The target is the cytochrome b561, DM13 and DOMON domain-containing protein At5g54830 of Arabidopsis thaliana.

Target sequence, whose residues carry no prefix: SSLIGHESEFKMLQHQLRGVFTVVDDCSFRVSRFDMLSGSEVHWWGAMSSDFDNMTNDGFVISDQKLNQTFKNSSFIVRLLGNVTWDKLGVVSVWDLPTASDFGHVLLS

Starting antibody Fv, with heavy (H:) and light (L:) chains each numbered sequentially: VH: QVQLQQSGPRLVRPSQTLSLTCAISGDSVSSNSAAWSWIRQSPSRGLEWLGYTYYRSKWYNDYAVSVKSRITVNPDTSRNQFTLQLNSVTPEDTALYYCARGRHYWAFDYWGQGTLVTVSS VL: QSALTQPASVSGSPGQSITISCTGTSSDVGSYNYVSWYQQHPDKAPKVLLYYVSNRPSGVSSRFSGSKSGNTASLTISGLQAEDQADYHCSSYTSSNTLVFGGGTKLTVL

This is the structural model for those sequences.
């Protein structure tokens, strides 16, 4: 994908979310210096835009790796689910599913 | 304005199934921003969260450990309602039952009127 | 059984401030800001006063405020009024992916 090597910082909205997002290859991204206060059932969430209605109505889980703990200055690789490709994503969010809450996100275009 | 209206029997015999219904107006049971809970209240245990159902591209459920083997919470989109089924009840299940809408940060912002259910012979 | 400890009762005079505590563990109040407070008058359903420790919903008086330190959350009611006489309940999310409530506090306004 033309997004490989793309890097941006998370826009913090809630839960003291911070970090750097880097597209590594066609099926994974890295987060660096990642901070987050614990949420309830937190997922890596994808959508075409950061509009709240688009995120809630048309968003979807993009990785099996859940975020159900506090993170402090953490770095790790996140693998996309097999049916998820970069061309389906305009935004990647840290999303608390039961509360429909965007902790923060990156824009991919 | 959101309103939750409860219905169901007030007397249930031991070993039977307690069934309650919560009808929703002013919102949708399939709202992508809400979760729909059952909570009960008794003098001995206070408020007790039992479980919920919610829709986020598919339907999800979660239940309190204490009742997980006996409980089902189901949505009904055609009637815009959700139900509680609690199997194999005993007198310890006697309580005032509430349905409630959960929103951001697990705040329960709308509650039903309450249904006092007595479990006895 | 309540997982969160609240005093059974509290009293105060009109105009005073009172504080109600809600003590949990590192597996609930200590780990999550998903702490809420509810006011319940006799024969009524609970009504949310605060969520996310200290956020007030629209329409809730600024006399109600909340805070958290360690494993203990606190509700403070300033300028106490007769209509504040009610039961007060706290709640928290837990690491077992459940919600728990405190045992409730009866506030009497003298």

All structures and binding outcomes here are computed predictions, not measurements.

## Mutant 1

For the H:H104->R/L:S31->D variant, predicted binding to the target improves greatly. The starting design has no reliable placement, whereas this mutant settles with H:R104, in CDR-H3, grazing F52, T99, A100 and S101, and L:D31, in CDR-L1, grazing Q16 and L37. Arginine's reach may help, but such light contacts do not establish which edit matters. Both enter the running best.

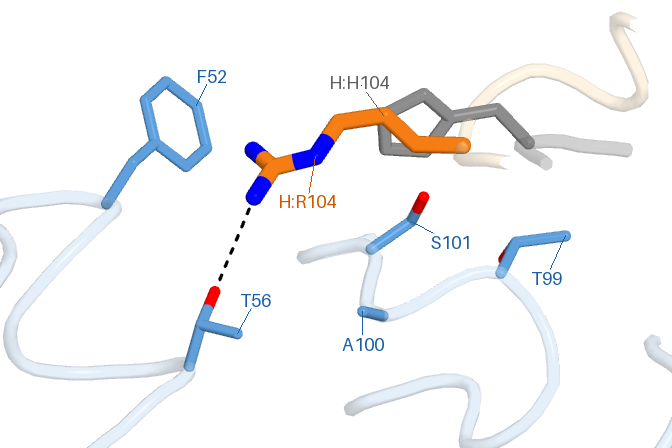
H:H104->R, old side chain gray and new orange, with target F52, T56, T99, A100 and S101 in blue. Only one of the repeated predictions is pictured each time, with dashes for its possible hydrogen bonds; some don't hold up in repeat predictions, and the text doesn't count them.

## Mutant 2

The modelled interaction made by H:Y52->M/L:Y32->L/L:N97->S loses much strength against the running best. Beforehand, H:Y52 rests on P98, L:Y32 lies against H15 and L37 while hydrogen-bonding to the S38 backbone, and L:N97 bonds to S38 and the G39 backbone. Afterwards, no dependable binding mode remains. Losing the aromatic rings is a plausible cause, though neither is tested alone. The edits are dropped.

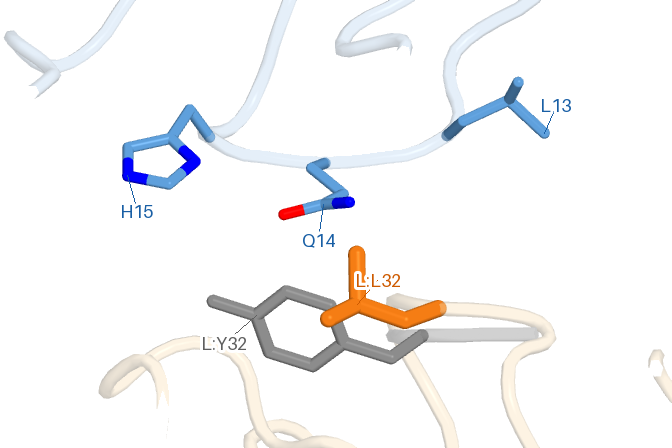
L:Y32->L near target L13, Q14 and H15, with the old binder laid onto the new pose.

## Mutant 3

Per the model, H:S31->R/H:S37->N/H:R103->T/L:D31->S/L:R56->Q probably enhances recognition of the target. H:31, H:37 and L:56 make no lasting contact before or after, while H:103 still skims T99 and L:31 still skims Q16 and L37.

The differences lie elsewhere: H:R104 gains a hydrogen bond to the A100 backbone and another from its own backbone to S101, while L:N97 loses its bond to S38. Replacing the neighbouring arginine may let CDR-H3 settle better, but no edit is isolated. All five are carried forward.

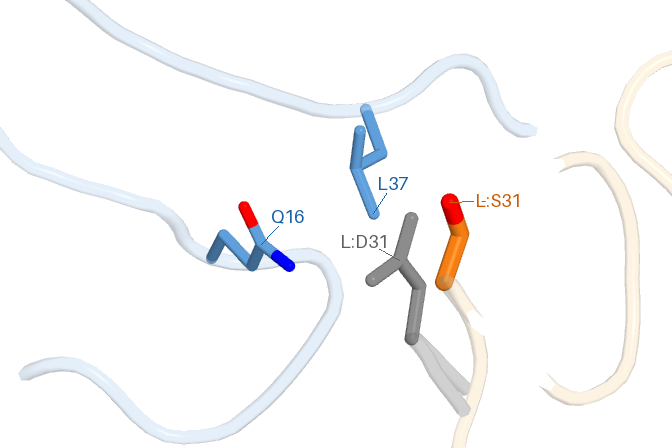
L:D31->S beside target Q16 and L37.

## Mutant 4

Following H:A35->V/L:N97->S, predicted affinity stays near that of the running best. The larger valine in CDR-H1 turns a marginal contact with P98 into packing, but H:Y52 loses its hold on that proline. In CDR-L3, serine keeps asparagine's G39 backbone bond and S40 contact. H:R104 loses a bond to T56 and rearranges its bonding to S101. Gains and losses seem to cancel, and neither edit is kept.

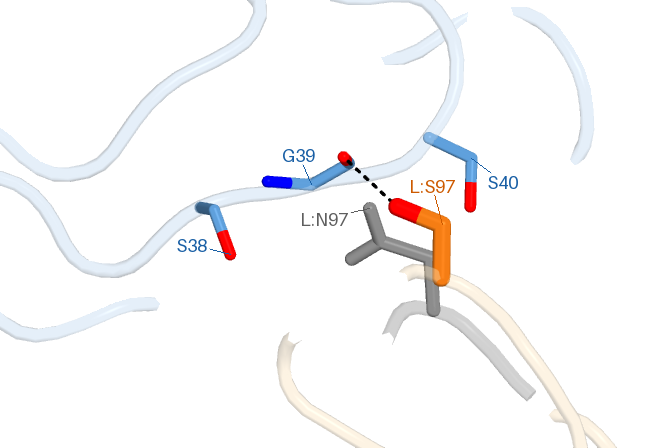
L:N97->S beside target S38, G39 and S40.

## Mutant 5

For the H:A35->V/H:Y105->H/L:N97->S variant, binding is predicted to persist essentially unchanged. H:V35 and H:R56 pack against P98 in place of H:Y52. Histidine at H:105 gives up tyrosine's faint contact with Q14, and L:S97 holds G39 but no longer presses on S40. H:R104 trades its T56 bond for one to the T99 backbone. Contacts appear merely redistributed, and the running best stands.

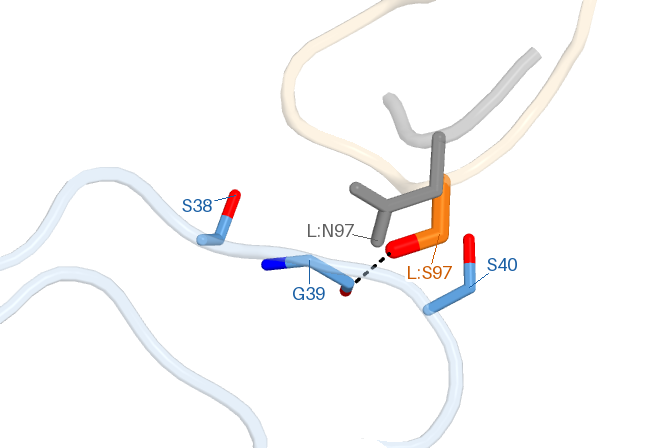
L:N97->S with target residues S38, G39 and S40.

## Mutant 6

The computed interaction of L:S95->D/L:N97->S keeps roughly the strength of the running best. L:95 bonds to S38 through its backbone, which probably explains why it tolerates a new side chain. L:S97 preserves the G39 and S40 contacts. L:Y93 gains packing against G39, while H:R104 loses bonds to T56, A100 and S101. The edits are not retained.

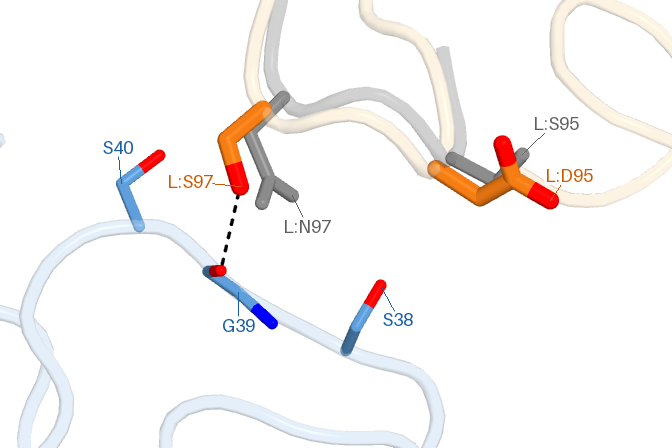
L:S95->D/L:N97->S beside target S38, G39 and S40.

## Mutant 7

Per the model, L:S31->D probably leaves recognition intact. Either residue only brushes Q16 and L37, so the added charge has no evident partner. New hydrogen bonds from H:Y52 to S40 and L:Y93 to G39 accompany lost ones from H:N32 to N57 and H:R104 to T56 and A100. The edit is set aside, and its neutrality suggests that H:R104 drove the gain in mutant 1.

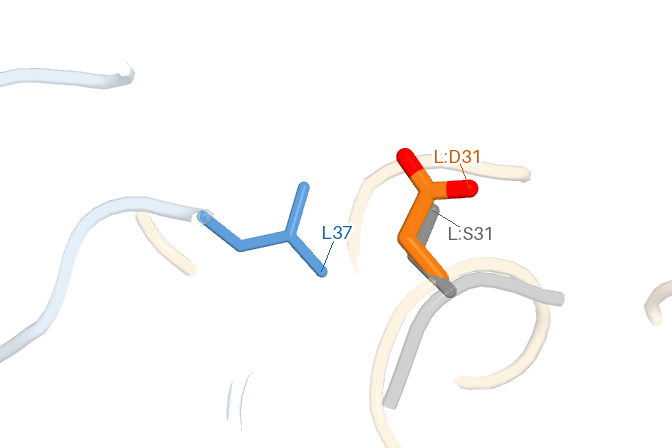
L:S31->D beside target L37.

## Mutant 8

Following H:K58->E/L:N33->K/L:N97->K, expected affinity decreases slightly from the running best. Neither H:58 nor L:33 engages the target in either form. Lysine at L:97 still lies against S40 but loses the G39 backbone bond, perhaps being too long for that geometry. The contacts of H:N32 with N57, H:Y60 with E41 and H:R104 with F52 also recede, so the cost may be shared. The mutant is discarded.

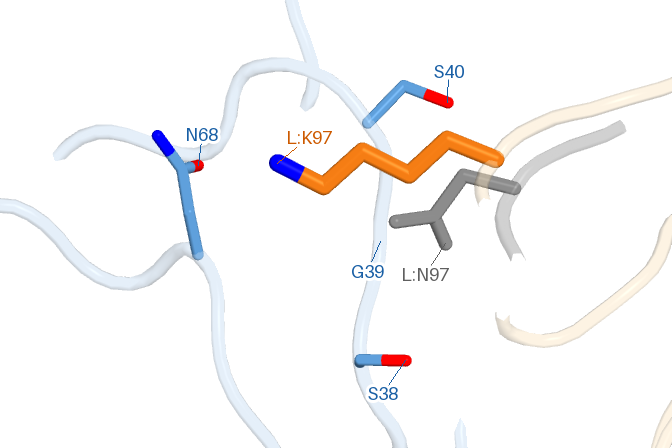
L:N97->K with target S38, G39, S40 and N68.

## Mutant 9

For the H:S33->T/H:A35->V/H:Y105->H/L:N97->Q variant, predicted binding improves. Serine at H:33 in CDR-H1 only skirts T56 and A100, whereas threonine, with its extra methyl group, packs against F52 on a target helix. The longer glutamine at L:97 bonds to S38 instead of G39 and still meets S40.

H:V35 covers P98, H:H105 leaves Q14 and H:R104 bonds to the T99 backbone, all as in the neutral mutant 5. That comparison points to H:T33, L:Q97 or both. All four edits join the running best.

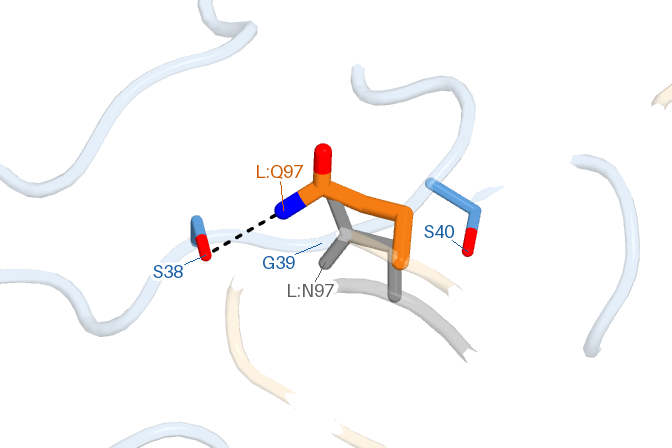
L:N97->Q beside target S38, G39 and S40.

## Mutant 10

The interaction made by L:S31->N/L:Y52->H/L:Q97->S is predicted to match the running best closely. L:N31 moves into packing with L37, while L:52 in CDR-L2 loses a glancing contact with Q14. Serine at L:97 swaps the S38 bond for one to the G39 backbone, which L:Y93 now also engages. This target loop apparently accepts alternative hydrogen-bond arrangements. Nothing is carried forward.

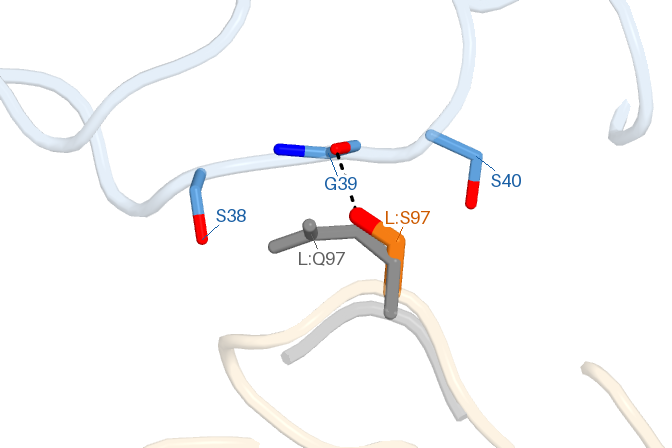
L:Q97->S beside target S38, G39 and S40.

## Mutant 11

Per the model, H:T33->S/H:H105->Y/L:S31->N probably impairs recognition. Without the methyl group, H:33 loses its packing against F52, and H:R104 also loses its T99 backbone bond. The restored H:Y105 finds no stable contact, and L:31 remains peripheral. The lost F52 packing is the likeliest explanation, and the edits are rejected.

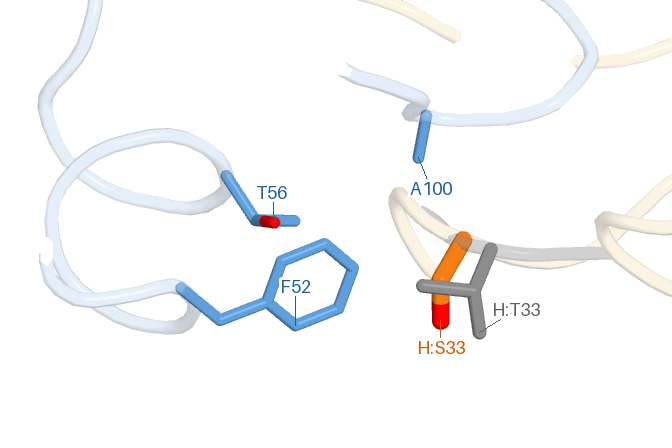
H:T33->S with target F52, T56 and A100.

## Mutant 12

Following H:T33->S/L:S31->N/L:Q97->S, modelled affinity falls below that of the running best. H:33 again leaves F52, merely skimming T56 and A100. H:N32 shifts its bond from N57 to the T56 backbone, and H:R104 loses its bonds to T99 and A100. L:97 switches from S38 to G39, while L:31 stays marginal. Both light-chain edits are tolerated in mutant 10, which implicates the loss of threonine. The running best stays.

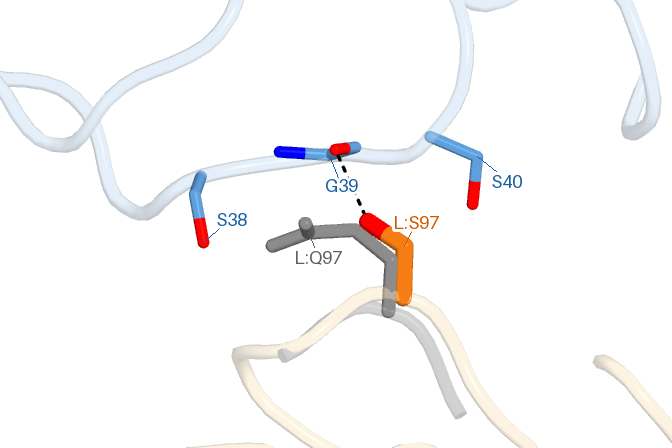
L:Q97->S with target residues S38, G39 and S40.

## Mutant 13

For the L:S31->D variant of the current running best, binding is expected to remain about the same. Aspartate packs against L37, which serine only brushes, and L:Y93 adds a bond to the G39 backbone. A carboxylate presumably gains little from lying against leucine. The edit is not adopted.

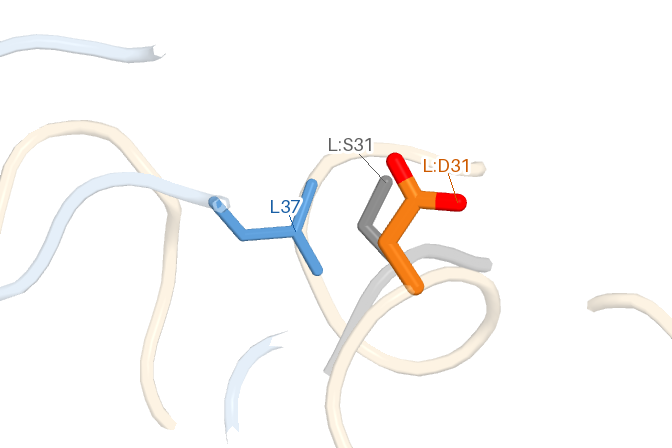
L:S31->D next to target L37.

## Mutant 14

The predicted interaction made by H:R104->Q keeps about the strength of the running best. Glutamine gives up arginine's F52 packing and A100 bond, but retains both packing and backbone bonding at T99 and adds a bond to S101. In this background, reach and hydrogen bonding seem to matter more than positive charge. Arginine is retained.

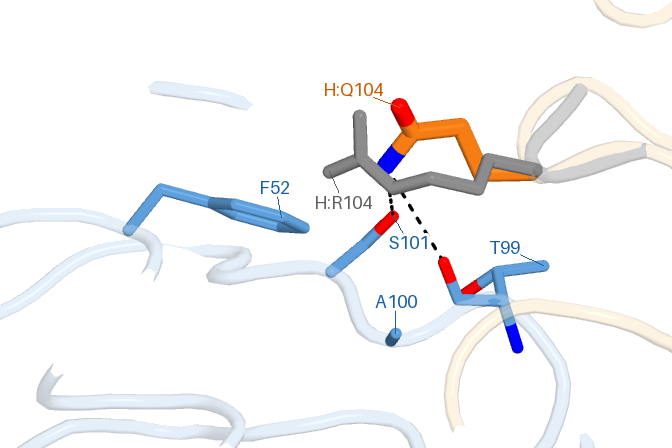
H:R104->Q with target F52, T99, A100 and S101.

## What the target wants

The overall best is mutant 9, predicted to bind far better than the start: VH: QVQLQQSGPRLVRPSQTLSLTCAISGDSVSRNTAVWNWIRQSPSRGLEWLGYTYYRSKWYNDYAVSVKSRITVNPDTSRNQFTLQLNSVTPEDTALYYCARGTRHWAFDYWGQGTLVTVSS VL: QSALTQPASVSGSPGQSITISCTGTSSDVGSYNYVSWYQQHPDKAPKVLLYYVSNQPSGVSSRFSGSKSGNTASLTISGLQAEDQADYHCSSYTSSQTLVFGGGTKLTVL

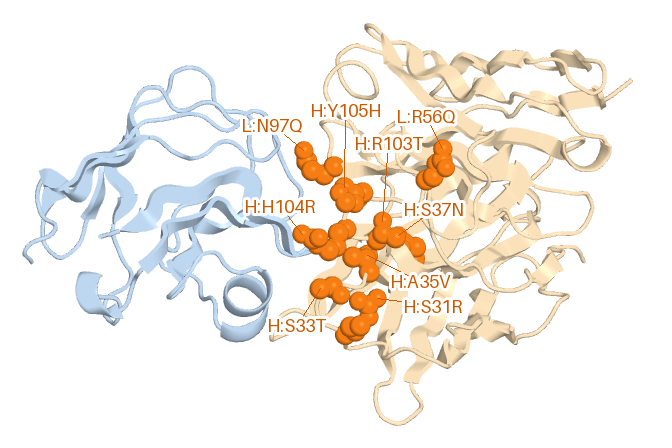
The final complex, target pale blue and binder pale orange, with side chains that differ from the start as orange spheres.

The predictions favor aromatic and nonpolar surface around the target's L97 to T99 loop. H:Y54, H:Y60, H:W106 and H:V35 supply it, while H:R56 bonds to the loop's backbone. Of these, only H:35 is varied, and valine shows no clear benefit of its own.

Nearby, they favor threonine over serine at H:33, against F52, with H:N32 bonding to N57. H:104 suits a long hydrogen-bond donor that reaches the T99 backbone, either arginine or glutamine.

On the light chain, L:Y32 and L:Y34 combine ring packing with hydrogen bonds around Q14, H15, L37 and S38. L:Y93, the L:95 backbone and L:97 bond to the S38 to S40 loop, where L:97 accepts neutral polar glutamine, asparagine or serine. L:31 is permissive.

The predictions argue against trimming H:T33 to serine and, on evidence from combined edits alone, against aliphatic replacements for H:Y52 and L:Y32 or, more mildly, lysine at L:97. Overall, they favor close packing and well-placed hydrogen bonds over added charge.